Nanobody substitutions at a helical face of ComEA

The surface this nanobody covered on the bacterial competence protein ComEA was mostly one face of a helix. It was polar and rich in acidic side chains, with a valine offering a small hydrophobic foothold and an arginine and a lysine toward one end. All structures and binding outcomes here came from prediction, and none was measured.

Target sequence: MSTHLSVRRAVQVLICSLLPASVWAGPVDINSADAATIAKELQGIGLSKAQDIVEYREKNGAFKSADELRKIKGIGAKTLERNRVNIRMDSATAGARKGG

Starting nanobody: QVQLVESGGGLVQAGGSLRLACIASGRTSSIAIVAWFRQAPGKEREFVAAIRWSRGSTYYGESVKGRFTISRDNAKNTVYLQMNRLKPEDTAVYFCAATGRLPGRFSDPANYAFWGQGTQVTVSS

Co-folded model of the target and the binder:
């Protein structure tokens, strides 16, 4: 046990990014997000409508396009268009899609 | 905190019927959805059915659709699973599960906070 700890006083460079590399801040994935997240991130869509979105995809399968949201009561074209920039269907996984 | 207790399991012959009950107690007003899952020996846990606590809309796994019916008795804080035309492959331990927030995926057991201990259903051929 001849190790001399005092010999190694090298100061570590503090460059570690403590932020998670895959933190998603922004558009919501309507095919995976829960209703609370959907209601928080989309305007004009309260918790009740967000629950309807989740229930729709649980009954009918994943949304194929954002336009499909108009099949849900209370989500019209104006509501859809004002939220389109915040909606993903497969974009939450696009950057991490896999490439391996 | 919510407690769930299953009952109604047992041995039944193929083609027969059973009704399972899941009795909820504790902070039951905070429940959003109740689901049944099942697990056969050596297999992964499988989603069976779910019911929205407040409005009663129902959801079914493909293997049981048309044969099983999930329902709720509001006066008894009880969710039922009526299982008809039972097959040997329905043999499993059946678990009742609940959560206080509507999950993003009803079929994912990881989304459920409260679980019963399970009840055995055995379907003889």
């Amino acid at each position: 046990m001849s190790t001399h700890l005092s010999v190694r006083r090298a100061v570590q460079v503090l460059i570690c990014s403590l932020l998670p590399a895959s933190v998603w801040a922004g558009p919501v994935d309507i095919n995976s997000a829960d209703a609370a997240t959907i209601a928080k991130e989309l305007q004009g869509i309260g918790l009740s409508k967000a629950q309807d979105i989740v229930e729709y995809r649980e009954k009918n399968g994943a949304f194929k396009s954002a336009d499909e949201l108009r099949k849900i009561k209370g989500i019209g074209a104006k509501t859809l268009e004002r939220n389109r920039v915040n909606i993903r269907m497969d974009s939450a996984t696009a950057g991490a899609r896999k490439g391996g | 905190q919510v407690q769930l207790v299953e009952s109604g399991g047992g041995l039944v012959q193929a083609g027969g019927s059973l009704r399972l009950a899941c009795i909820a107690s504790g902070r039951t007003s905070s429940i959003a959805i109740v689901a049944w899952f099942r697990q056969a020996p050596g297999k992964e846990r499988e989603f069976v059915a779910a019911i929205r606590w407040s409005r009663g809309s129902t959801y079914y796994g493909e293997s049981v659709k048309g044969r099983f019916t999930i329902s709720r008795d509001n006066a008894k804080n009880t969710v039922y699973l009526q299982m008809n035309r039972l097959k040997p492959e329905d043999t499993a331990v059946y678990f009742c599960a609940a959560t206080g927030r509507l999950p993003g995926r009803f079929s994912d057991p990881a989304n459920y906070a409260f679980w019963g201990q399970g009840t055995q259903v055995t379907v003889s051929s």

Residues were numbered sequentially along each chain, without an antibody scheme. In the binder's CDR2, R52, S57 and Y59 converged on target E55, R55 paired with target D52, and T58 and Y59 met target K59. From CDR3, L102 lay against target Q51, G104 bonded to target R57, R105 paired with target E58, and F106 covered target V54 and E58. Each variant was made from the best design so far, the working design.

Predicted affinity after L102->H stood far below that of the working design. The leucine had rested against target Q51, and with histidine the nanobody could not be placed reliably. A flat, polar ring was presumably a poor replacement for an aliphatic side chain there.

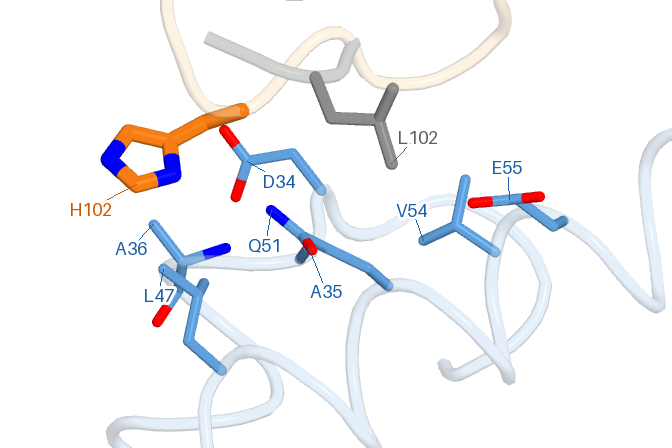
L102->H laid onto the earlier pose, with the old side chain gray, the new one orange, and target residues including A35, Q51 and V54 blue. The close-ups each come from a single predicted structure, whose polar contacts are dashed; some don't hold up in repeat predictions, and the text doesn't count them.

Per the model, G104->D probably lowered affinity sharply. This CDR3 glycine had made a backbone hydrogen bond to target R57, and the variant had no dependable binding mode. So close an approach may have left little room for a side chain.

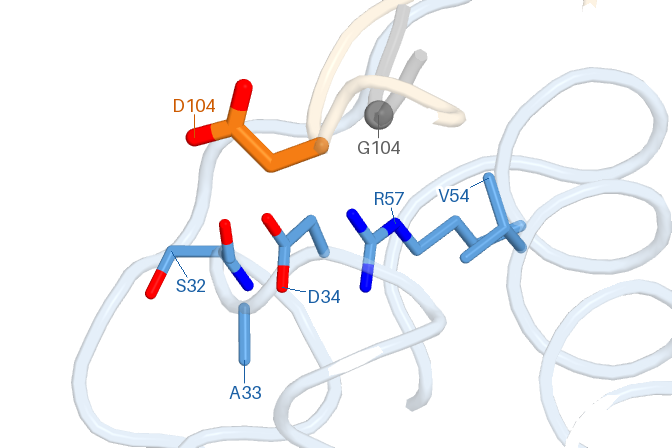
G104->D with target S32, A33, D34, V54 and R57.

The T58->I variant was classed as affinity-reducing in the prediction. Binder T58 had reached target K59 through a backbone hydrogen bond, which isoleucine could in principle have kept, yet the docking became uncertain. The contacts did not explain the loss.

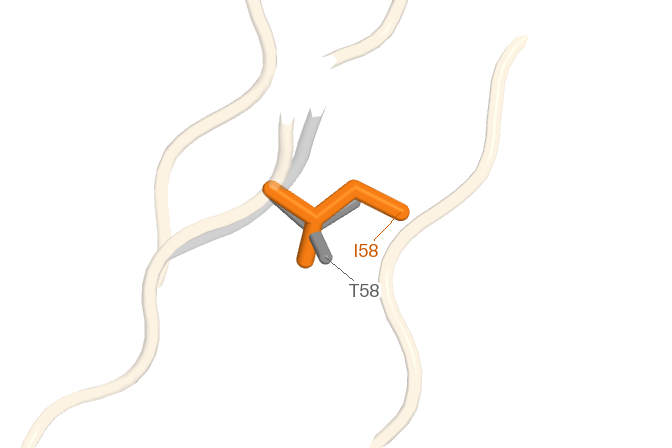
T58->I laid onto the earlier pose, with no target residue near enough to draw.

With F106->Y in place, the target was predicted to be engaged far worse than by the working design. The phenylalanine had lain across target V54 and E58, with a backbone hydrogen bond to the latter. One added hydroxyl left no convincing complex, suggesting a site particular about both shape and polarity.

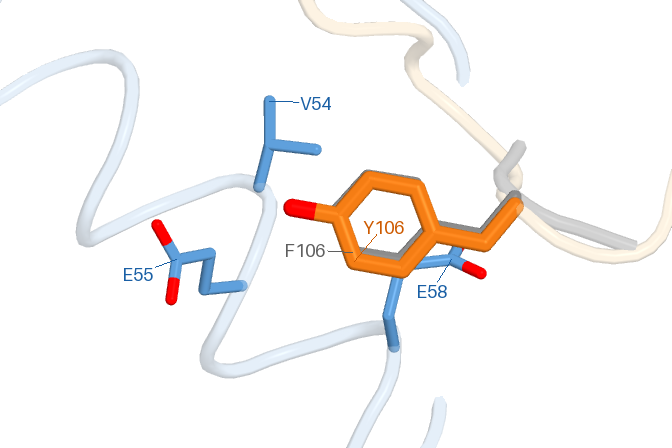
F106->Y laid onto the earlier pose beside target V54, E55 and E58.

Modelled binding by the R55->I + Y59->D variant trailed that of the working design by a wide margin. Binder R55 had formed a salt bridge with target D52, while Y59 had hydrogen-bonded to target E55 and leaned on E55 and K59. No clear pose remained. Removing a positive charge and adding a negative one likely suited this acidic face badly, though the two effects could not be separated.

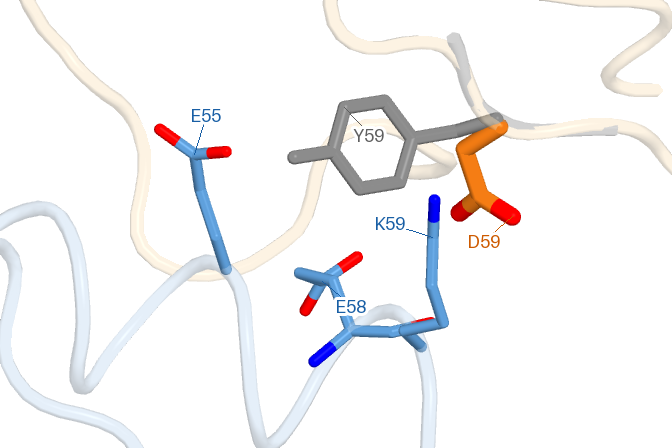
Y59->D laid onto the earlier pose beside target E55, E58 and K59.

The binder bearing A32->I + L102->Y greatly underperformed the working design in the calculation. A32, in CDR1, had made no lasting target contact, whereas L102 had touched target Q51. The loss of a defined pose echoed the histidine result, so a polar ring at 102 was the likelier cause, but extra bulk at 32 could also have disturbed the loops.

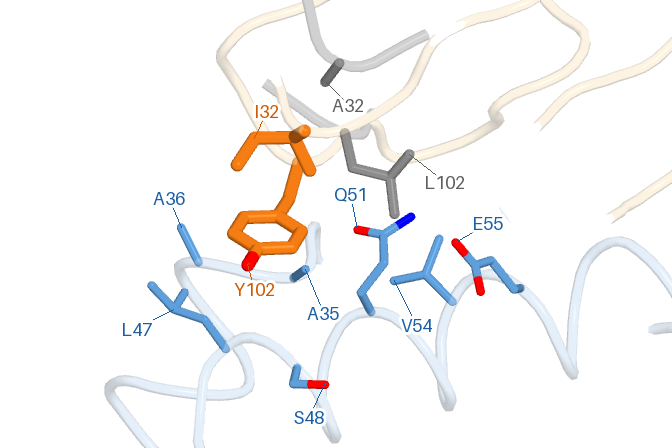
A32->I + L102->Y with target residues including A35, Q51, V54 and E55.

Computed affinity after A113->D stood above that of the working design. Neither alanine nor aspartate at this CDR3 position touched the target consistently, but binder L102 gained packing against target V54. The effect was presumably indirect, perhaps through the way the loop sat. This variant became the working design, and D113 was carried forward.

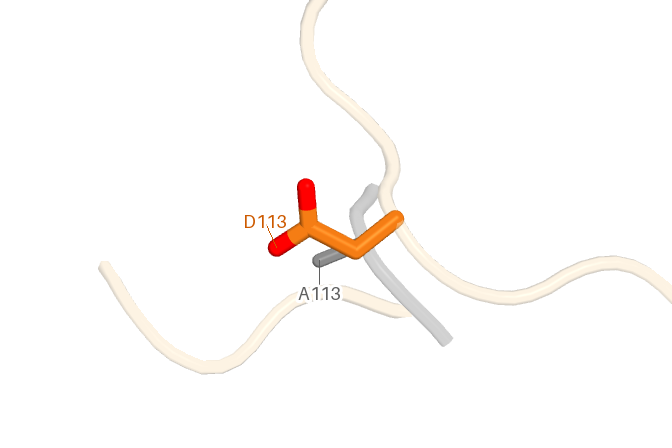
A113->D, with no target residue near enough to draw.

According to the model, L102->R + R105->Q probably cost a great deal of affinity. In the working design, L102 lay against target Q51 and V54, and R105 made a salt bridge to target E58 and a hydrogen bond to the backbone of target N31. The variant could not be docked with confidence. It put a charge at a packing position and removed one from an ion pair, and either might have been responsible.

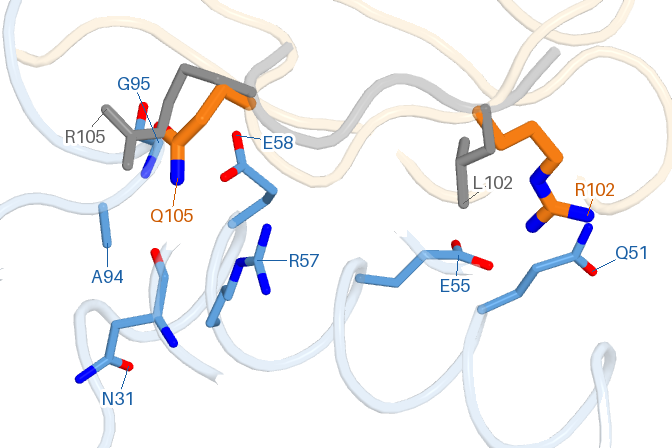
L102->R + R105->Q laid onto the earlier pose, with target residues including N31, Q51 and E58.

The prediction classed S57->G + Y59->R as strongly affinity-reducing. Both original CDR2 residues had hydrogen-bonded to target E55, and the tyrosine had also spread over target E55, E58 and K59. Arginine might have seemed a natural partner for those glutamates, but no reliable arrangement emerged. Its charge apparently could not make up for losing the ring and the hydroxyls together.

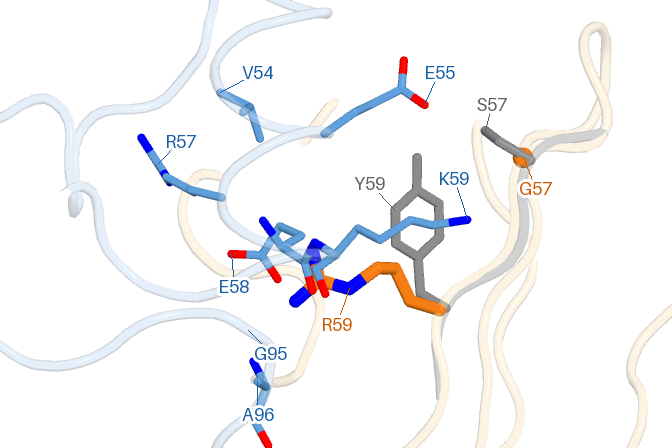
S57->G + Y59->R laid onto the earlier pose, with target residues including E55, E58 and K59.

With G104->S + S107->L in place, modelled engagement of the target was much worse than with the working design. G104 had supplied the backbone bond to target R57, while S107 had only grazed target E58. The placement became doubtful, again consistent with a need for glycine at 104, although the larger leucine may have contributed.

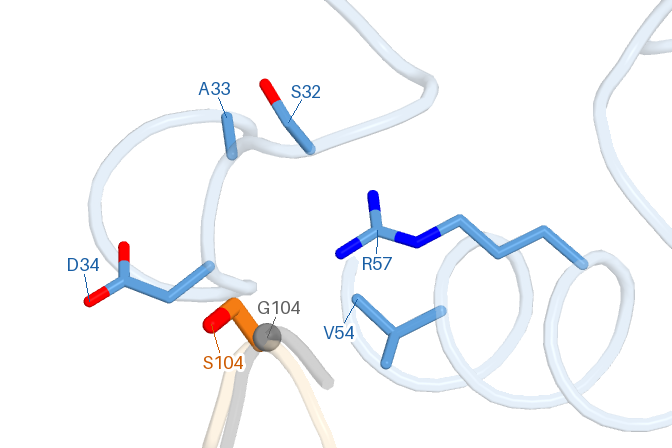
G104->S with target S32, A33, D34, V54 and R57.

Predicted binding by the S57->Y + F106->N variant fell far behind that of the working design. A bulky ring replaced the small serine that had bonded to target E55, and a short amide replaced the phenyl ring over target V54 and E58. Crowding at the first site or lost nonpolar packing at the second could have explained why no credible complex formed.

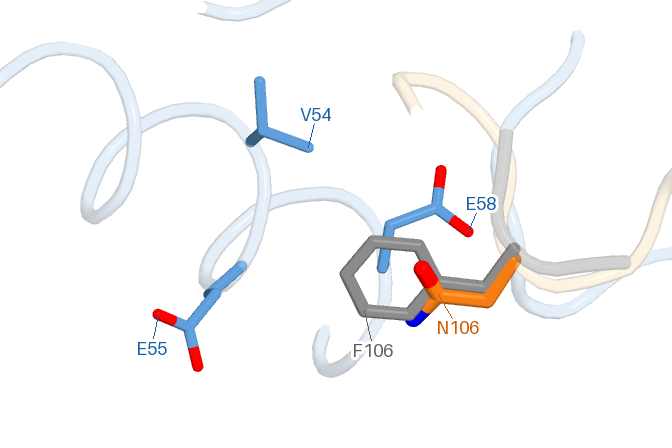
F106->N laid onto the earlier pose beside target V54, E55 and E58.

The binder bearing R52->N + Y59->S was computed to underperform the working design severely. Binder R52 had lain against target E55 and formed a salt bridge with it, and Y59 had bonded to the same glutamate while covering the end of the helix. With both shortened, the pose was unresolved, plausibly because CDR2 had given up too much of its hold around that glutamate at once.

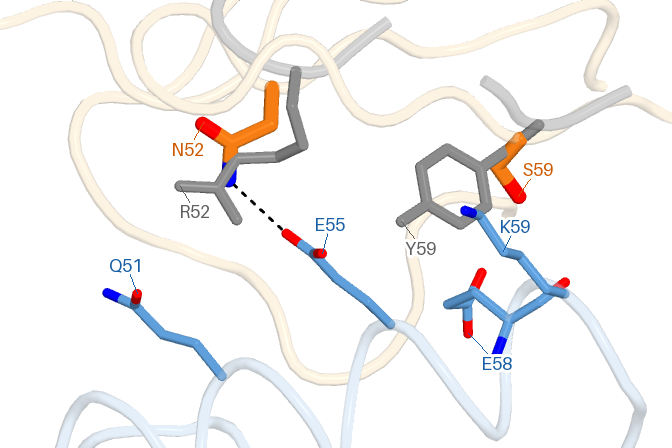
R52->N + Y59->S with target Q51, E55, E58 and K59.

Expected affinity after R52->D + L102->I rose above that of the working design. Binder D52 lost the arginine's salt bridge and still lay against target E55, now with like charges close together, but it gained a hydrogen bond to target Q51. I102 kept the packing against target Q51 and V54 and added target A35, through both packing and a backbone-to-backbone hydrogen bond. Binder R55 also settled against target Q51. The new contacts seemingly outweighed the electrostatic cost, though neither substitution could be credited alone. Both joined D113 in the working design.

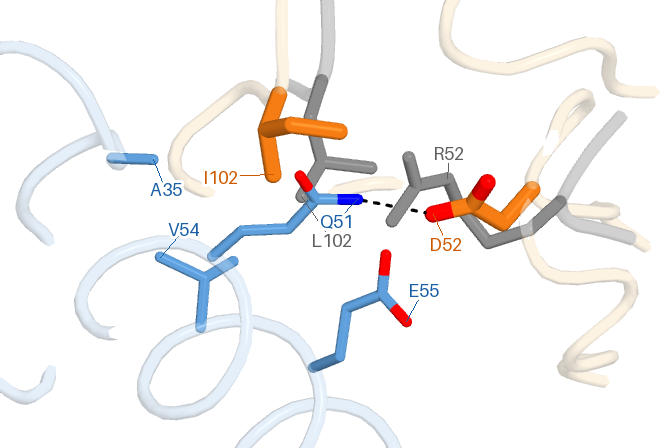
R52->D + L102->I with target A35, Q51, V54 and E55.

Per the model, F106->S probably lowered affinity steeply. In the working design the ring spanned target V54, E55 and E58, and the backbone bond to E58 persisted. Serine gave no trustworthy pose, likely because it was too small and polar to cover the valine and the aliphatic stems of the glutamates.

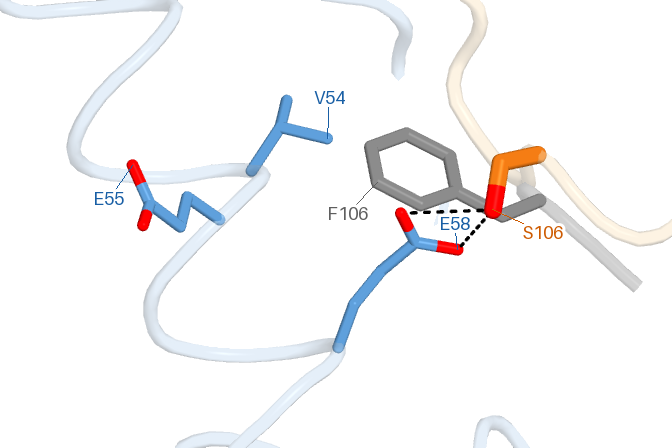
F106->S with target V54, E55 and E58.

The G104->Y + F106->K variant was computed to be strongly affinity-reducing. It placed a large ring where glycine had bonded to target R57, and a flexible, charged chain where phenylalanine had covered target V54, E55 and E58. No settled orientation was found, so any attraction between lysine and the glutamates was apparently insufficient to rescue the pair.

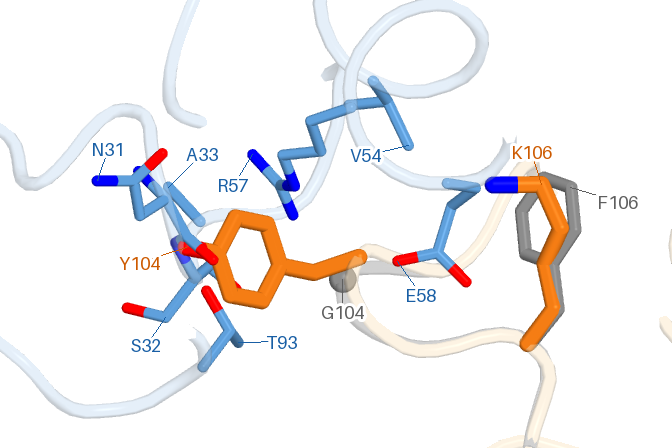
G104->Y + F106->K laid onto the earlier pose, with target residues including V54, R57 and E58.

With P103->S in place, the model had the target engaged far worse than by the working design. The proline had only brushed target D34 and V54, so direct contacts did not account for the loss of a well-defined complex. Its rigid ring may have held binder I102 and G104 in position for their backbone hydrogen bonds.

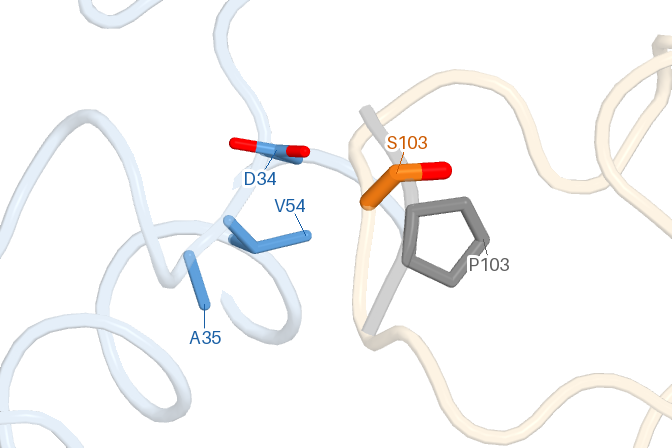
P103->S laid onto the earlier pose beside target D34, A35 and V54.

Modelled binding by the F106->I variant trailed that of the working design badly. Isoleucine kept the position hydrophobic, yet the packing over target V54, E55 and E58 gave way to an uncertain placement. Taken with the tyrosine and serine results, this suggested that the site needed a flat, wholly nonpolar ring.

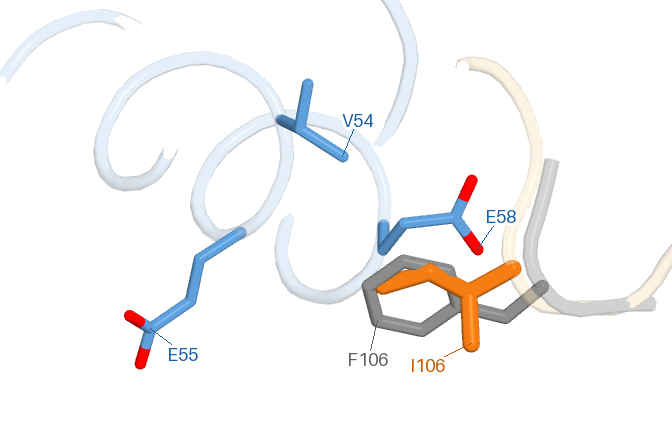
F106->I with target V54, E55 and E58.

The binder bearing A110->S was predicted to perform about like the working design. Neither residue at this CDR3 position made a persistent target contact, so the added hydroxyl probably had little to act on. The substitution was not kept.

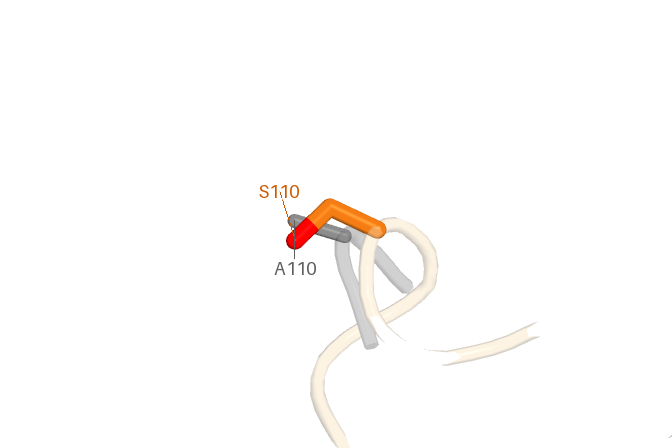
A110->S, with no target residue near enough to draw.

The best design overall carried R52->D + L102->I + A113->D. It was predicted to bind far better than the starting nanobody, although confidence in its modelled interface was only moderate.

Final nanobody: QVQLVESGGGLVQAGGSLRLACIASGRTSSIAIVAWFRQAPGKEREFVAAIDWSRGSTYYGESVKGRFTISRDNAKNTVYLQMNRLKPEDTAVYFCAATGRIPGRFSDPANYDFWGQGTQVTVSS

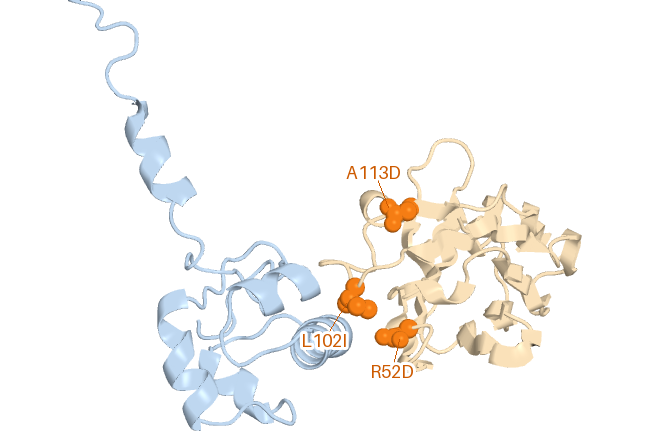
The whole final complex, with the target pale blue, the binder pale orange, and the side chains from R52->D + L102->I + A113->D as orange spheres.

On this face of ComEA, the predictions favored a closely fitted CDR3. That meant an aliphatic residue at 102 against target A35, Q51 and V54 (isoleucine in the best design), proline at 103, glycine at 104 beside target R57, and phenylalanine at 106 over target V54, E55 and E58. Away from the interface, they preferred aspartate to alanine at 113.

In CDR2 they favored keeping a polar network. Binder R55 hydrogen-bonded to target S48 and paired with target D52 and E55, S57 and Y59 bonded to target E55, the Y59 ring covered the helix end, and T58 kept its backbone bond to target K59. Binder positions 52, 55, 57 and 59 were changed only in pairs, so their individual needs were less certain. The predictions argued against polar rings at 102, a side chain at 104, and each replacement tried for T58, P103 or F106. Charge matching alone was a poor guide: variants that brought new positive residues to this acidic helix fared poorly, while the best design accepted an aspartate at 52 beside a target glutamate, alongside added packing and hydrogen bonds.